Q: The target is a DUF3055 family protein: MMNTHAQEMIRESENKEIHLKMIEFNVRGNDVVATFLYEDLFEAEDVHLAPRPKDPMFLHVDDLEEITEALDEKGIAYHIRNDEFI

The starting minibinder is: SLFDEFEELGEILDEAAESGEPISKELKERFLRFYNRAMRVKEEIMNLGIELSKENRKRFIMMLSRLRWYRLVVKVFYKKGQQ

Backbone model:
């Protein structure tokens, strides 16, 4: 069963206009912020009218295991850290 | 306000990136001043232990994320105009 948030993250990993490098999960108590980190497209010398990178997603910690299991199955890189910013 | 200026700059930078046109030195400097202001605000919030509302925390996090992207946009499209 694929979590709706995981589906969004997988869709972003398949974006051909901007290349997702990894997802960073910042955990603060029960709140998780997922931030999308991208390859530098301009160093690849591709000049595109690219869409804006995906905004951070705001998640509950209870969903994290299911989401990371789905990312692992798709080979999508991620990192989990404790959030020092608010 | 910080968020109002961010929305204005974002609109300008989004249009520049979409069109592919170079950005001016004046726009680059305006962006960098705003970027530094936003970082000082972030640092102040952390150092003083200011608690933001959930709504303002989300807005600030979203702004910081987009500023990382806009910094790259400015770098590339300013250099494009230096040919």
């Amino acid at each position: 069963m694929m979590n709706t948030h995981a589906q969004e993250m997988i869709r972003e990993s398949e974006n051909k206009e901007i290349h997702l490098k990894m997802i960073e999960f910042n955990v603060r108590g029960n709140d998780v912020v997922a931030t999308f980190l991208y390859e530098d497209l301009f160093e690849a010398e591709d000049v595109h009218l690219a869409p804006r990178p995906k905004d951070p997603m705001f998640l509950h910690v209870d969903d994290l295991e299911e989401i990371t299991e789905a990312l692992d199955e798709k080979g999508i890189a991620y990192h989990i850290r404790n959030d020092e910013f608010i | 306000s910080l968020f109002d200026e961010f929305e204005e700059l974002g609109e300008i930078l989004d249009e520049a990136a979409e069109s592919g046109e170079p950005i001016s030195k004046e726009l680059k400097e305006r962006f960098l001043r705003f970027y530094n202001r936003a970082m000082r605000v972030k640092e102040e919030i952390m150092n003083l232990g200011i608690e933001l509302s959930k709504e303002n925390r989300k807005r600030f996090i979203m702004m910081l994320s987009r500023l990382r992207w806009y910094r790259l946009v400015v770098k590339v499209f300013y250099k494009k105009g230096q040919q």

All effects on binding are estimated from computed structures, and none has been tested by experiment.

What does the first trial, M62H/R68Y in the binder, do?

A: It scores below the starting design, which remains the baseline. Both edits are in helix 3. M62 lies against the target's D55, P56 and F58, whereas histidine keeps only D55, to which it hydrogen bonds. Position 68 only grazes the target with either side chain. Lost nonpolar contact at 62 may be the cost, though the edits are not separated.

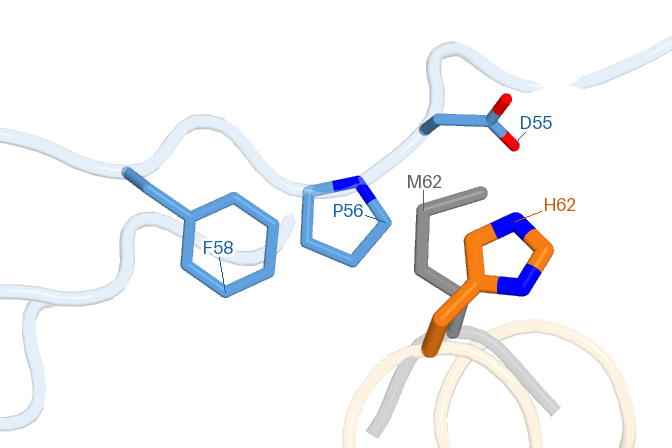
M62H beside target D55, P56 and F58, with the old side chain gray, the new one orange and target residues blue. Each close-up shows one of several predicted models, with close polar atoms joined by dashes; the text follows the consensus of the predictions, so the two can differ.

Q: What about I61V, next door?

A: It ranks about the same, so I61 stays. Valine, one carbon smaller, still meets the target's P56 and F58 but no longer reaches V33. That contact appears dispensable here.

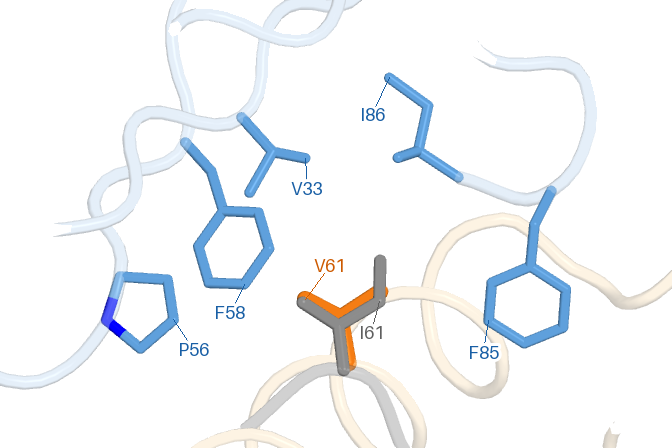
I61V with target V33, P56, F58, F85 and I86.

Q: How does K42N/M46H/F77W fare?

A: It is expected to hurt and is dropped. In helix 2, the binder's K42 and M46 both rest against target F85. Neither replacement does, and the binder's F60 and V76 also lose hold of target F85 and F42, respectively. W77, in helix 3, only brushes target V47 and H48. Long side chains can cover an aromatic ring with their carbon atoms, so uncovering F85 is a plausible cause.

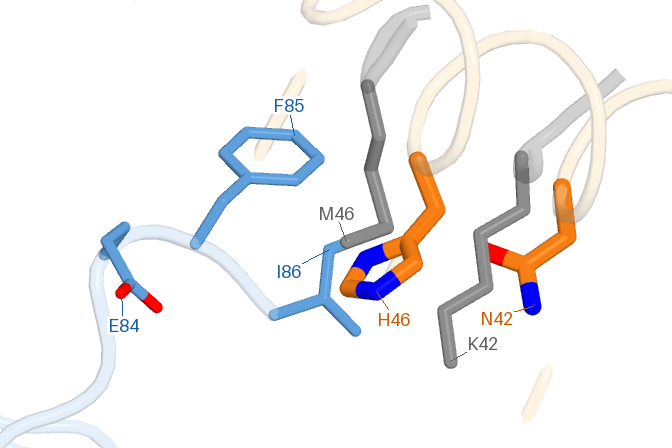
M46H and K42N near target E84, F85 and I86.

Q: And K42N/K58V?

A: This ranks worse, leaving the baseline unchanged. Binder position 58 touches target F58 as either lysine or valine. The short, polar N42 again gives up target F85, and the binder's F60 shifts from F85 to I86. Both trials with K42N point toward F85 as important, although neither isolates that edit.

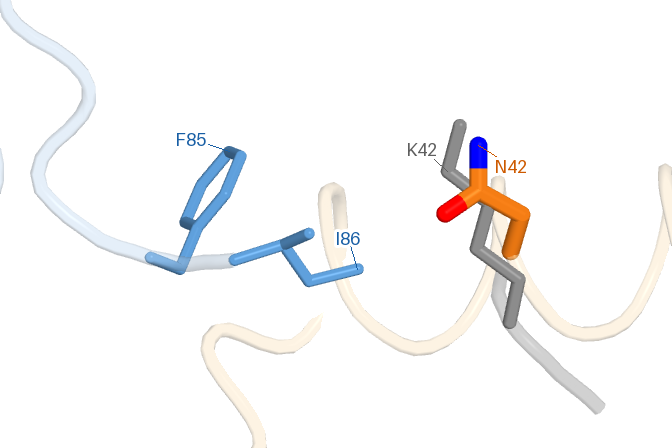
K42N beside target F85 and I86.

Q: What happens with N56S/V76R?

A: It scores level with the baseline and is not kept. Binder position 56, early in helix 3, has no stable contact either way. Farther along, R76 preserves valine's contact with target F42 and hydrogen bonds to the backbone of A44, E45 and V47. These bonds bring no evident gain, perhaps because fixing a flexible arginine in place and stripping its water costs as much as they return.

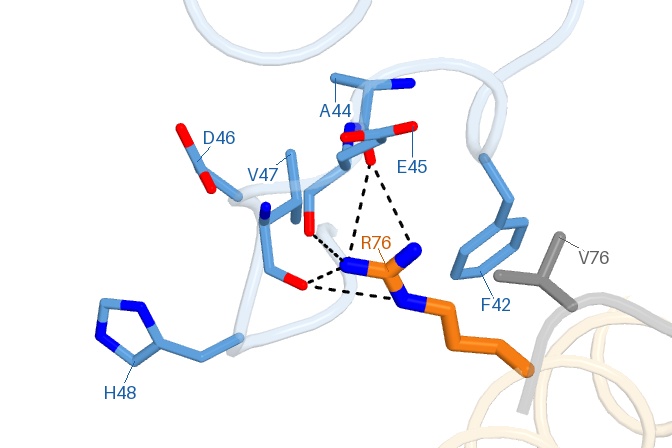
V76R with target F42, A44, E45 and V47.

Q: What is predicted for R57D/W69V?

A: It is predicted to bind worse and is set aside. In the baseline's helix 3, R57 sits near the similarly charged target R28, and W69 lies against target R52 and P53. The variant cannot be placed reliably on the target, so its contacts are unknown. Losing tryptophan's broad ring, a good partner for arginine and proline, may be responsible.

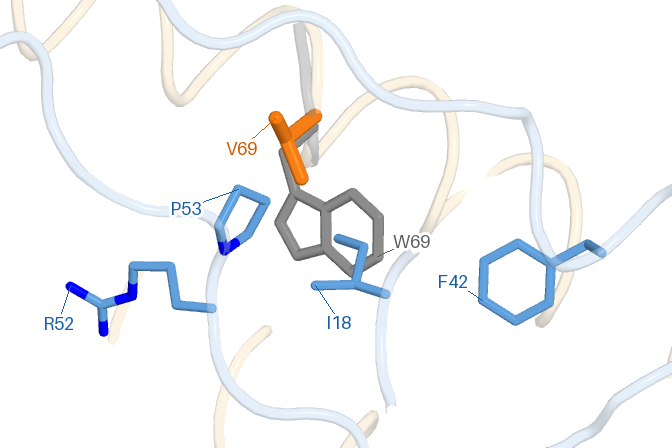
W69V overlaid on the baseline's pose, with target I18, F42, R52 and P53.

Q: How about R68N/W69D?

A: It scores far below the baseline and is also discarded. The binder's R68 only skims target T35 and L37, while W69 has firmer contacts to lose. The variant's placement is again uncertain. A small, charged aspartate may suit the tryptophan's site even less than valine, but the accompanying edits differ, so this is only an inference.

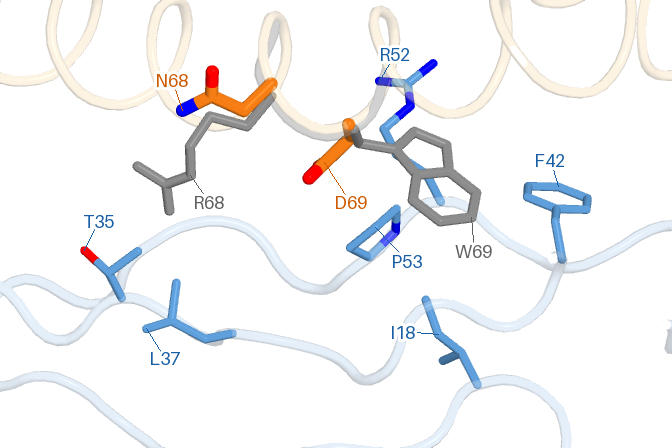
W69D and R68N overlaid on the baseline's pose, with target T35, L37, R52 and P53.

Q: What does M62I do?

A: It is expected to help, and this variant becomes the baseline. Methionine touches the target's D55, P56 and F58, while isoleucine touches only F58, so the contacts alone do not explain the gain. Possibly a less flexible nonpolar side chain sits more favorably against that ring. This would fit the earlier histidine, which loses F58.

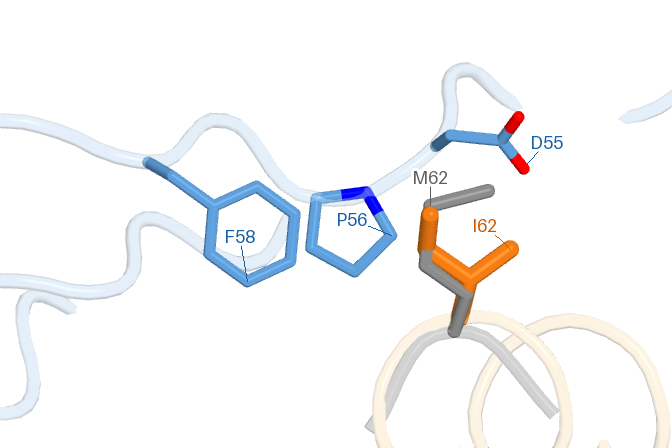
M62I with target D55, P56 and F58.

Q: With I62 in place, what about F77Y?

A: The ranking hardly moves, and F77 stays. Neither ring makes a lasting target contact from this spot late in helix 3, so the added hydroxyl has no evident partner. The binder's L72 loses contact with target F42, at no apparent cost.

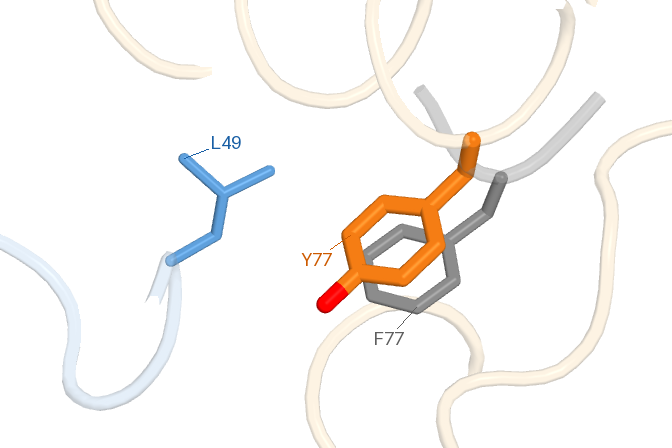
F77Y near target L49.

Q: How does A17F/R57E/V73L compare?

A: It ranks alongside the baseline and is not adopted. F17 in helix 1 reaches target A50, and L73 in helix 3 meets target F42 and A50, where the smaller originals have no regular contact. E57 replaces a likely repulsion from target R28 with a salt bridge, and the binder's K54 forms another with target D31. Meanwhile, the binder's W69 gains a hydrogen bond to the backbone of target P51 but loses contact with R52. Gains and losses may cancel, and a busier interface need not rank better.

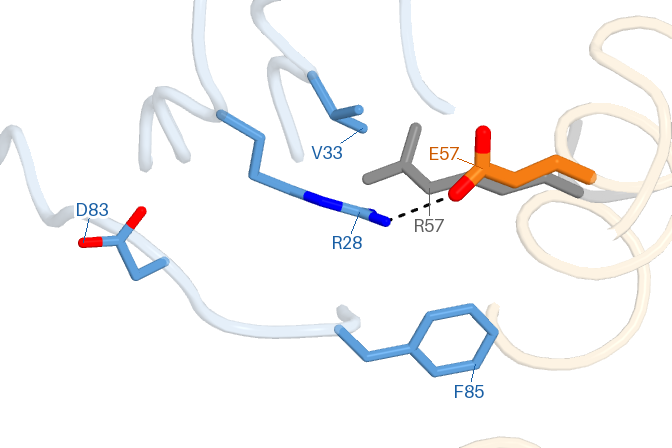
R57E with target R28, V33, D83 and F85.

Q: What comes of I62M/R66L?

A: Predicted binding is worse, so the baseline holds. Methionine returns to its contacts with target D55, P56 and F58, undoing a favorable edit. A helical turn away, L66 removes a positive charge near target R52 but also breaks the salt bridge to D55. The reversal at 62 could account for the drop by itself, so leucine's share is unclear.

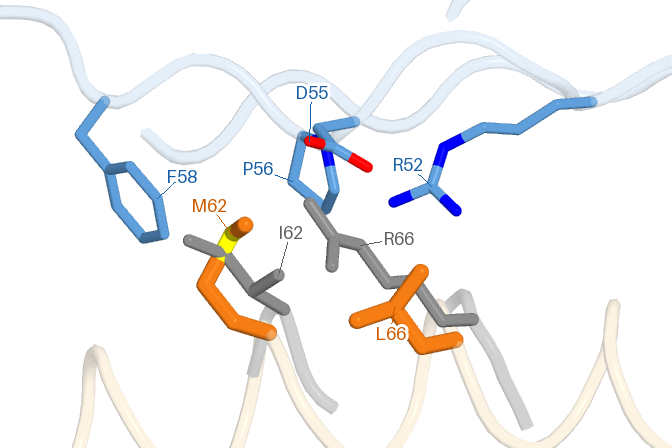
I62M and R66L beside target R52, D55, P56 and F58.

Q: And R57D by itself?

A: It is expected to make little difference, and R57 is retained. Aspartate forms a salt bridge with target R28 where two positive charges were neighbors, yet the pairing brings no clear benefit. This suggests that W69V drives the loss in R57D/W69V, although that trial has methionine at binder position 62.

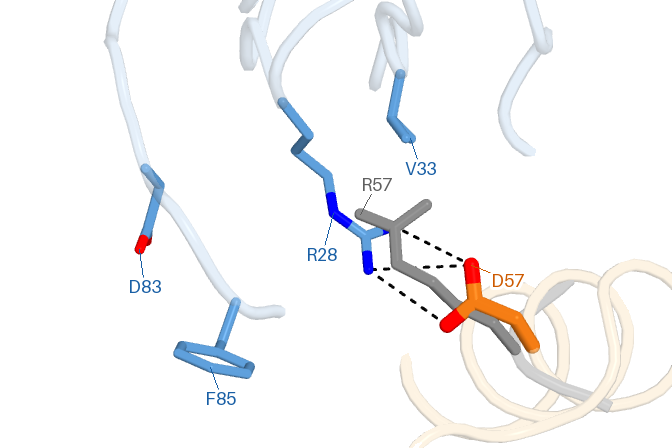
R57D with target R28, V33, D83 and F85.

Q: Where does K54R/K58E land?

A: It scores above the baseline, and both edits are carried forward. At the start of helix 3, K54 makes only slight contact with target D31, whereas arginine forms a salt bridge with it. Binder position 58 keeps its contact with target F58 despite the reversed charge. Arginine's reach and forked end suit a carboxylate, making the bridge a plausible explanation, but neither edit is tested alone.

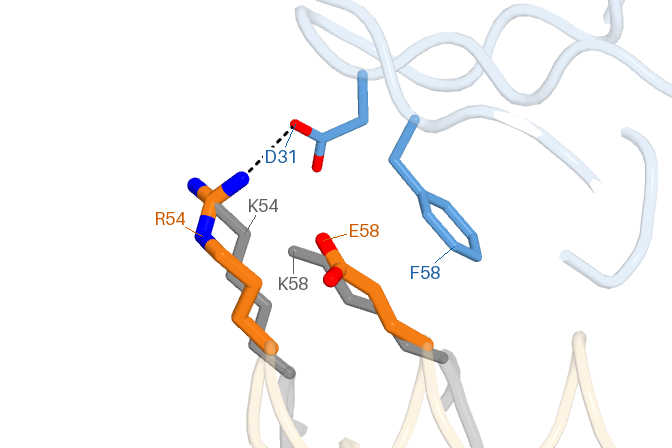
K58E and K54R with target D31 and F58.

Q: What about E58K/I61V/F77L?

A: It scores much like the new baseline and is not kept. K58 still touches target F58, V61 again lets go of target V33, and L77 meets target L49 just as F77 does in this baseline. Elsewhere the binder gains contacts with target L49 and R52 and loses others with P51 and V47. The result hints that the charge at binder position 58 matters little, though the other edits could mask an effect.

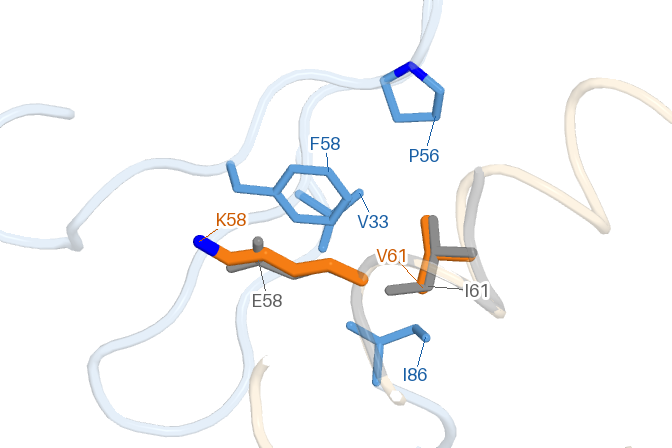
I61V and E58K near target V33, P56, F58 and I86.

Q: How does R66K/K80W do?

A: The pair is expected to hurt, so neither edit stays. K66 preserves the salt bridge to target D55 and is no longer close to R52. Near the binder's C terminus, K80 lies against target V47, but the bulky tryptophan finds no consistent partner. Either that lost contact or lysine's different bridge geometry could be the cost.

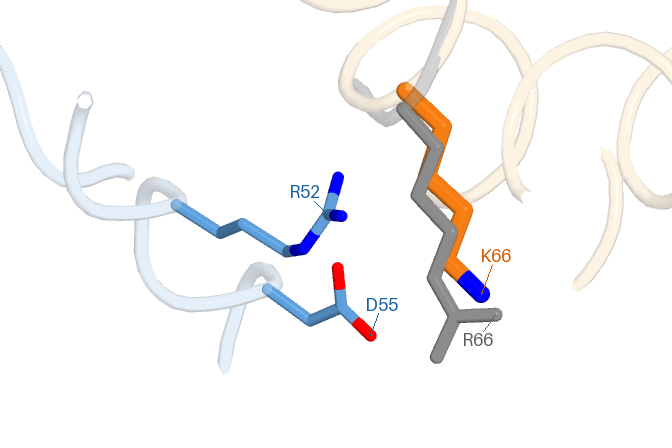
R66K beside target R52 and D55.

Q: And R68Q/L72N/F77L?

A: This variant is predicted to bind better and becomes the baseline. All three edits lie in helix 3. N72 trades leucine's contact with target F42 for a hydrogen bond to the backbone of A50. Position 68 stays clear of the target, and position 77 keeps its contact with target L49. The binder's W69 also gains hydrogen bonds to the backbone of target A50 and P51, and its V76 reaches target H48. A small amide may let the helix settle against this loop, but the credit belongs to the edits together.

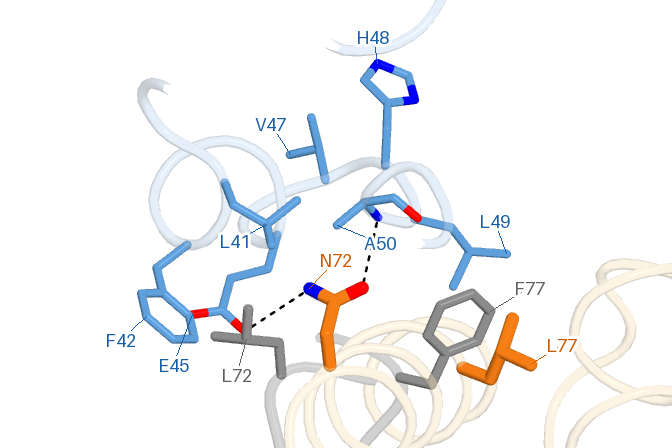
L72N and F77L with target F42, H48, L49 and A50.

Q: Which design ranks best overall?

A: That last one, which scores far above the start and carries K54R/K58E/M62I/R68Q/L72N/F77L: SLFDEFEELGEILDEAAESGEPISKELKERFLRFYNRAMRVKEEIMNLGIELSRENRERFIIMLSRLQWYRNVVKVLYKKGQQ

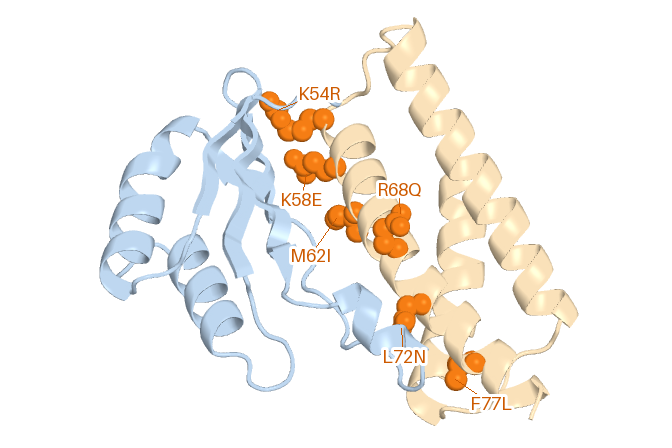
The whole final complex, with the target pale blue, the binder pale orange and side chains that differ from the start as orange spheres.

Q: What does this target want from a binder?

A: The predictions favor an interface carried mainly by helix 3, and the final one is modeled with confidence. They favor a large aromatic at 69, where tryptophan lies against target P51, R52 and P53 and hydrogen bonds to the loop's backbone. Branched nonpolar side chains suit 61 and 62, around target F58, with either isoleucine or valine tolerated at 61. The binder's K42, I45, M46, F60 and L64 supply a nonpolar surround for target F85, while V73, V76 and L77 cover target L49.

Among polar contacts, the best design pairs its R54 with target D31, R66 with D55, D14 with R52 and E51 with R28, and its N72 bonds to the target's backbone. Support for R54 and N72 comes only from combined edits, and D14 and E51 are never varied.

The predictions argue against a small or acidic residue at binder position 69, against uncovering target F85, and against methionine in place of I62. More tentatively, they disfavor histidine at 62 and replacing R66 or K80. They show no clear reward for an acid at 57 or arginine at 76, even though both add attractive-looking bonds.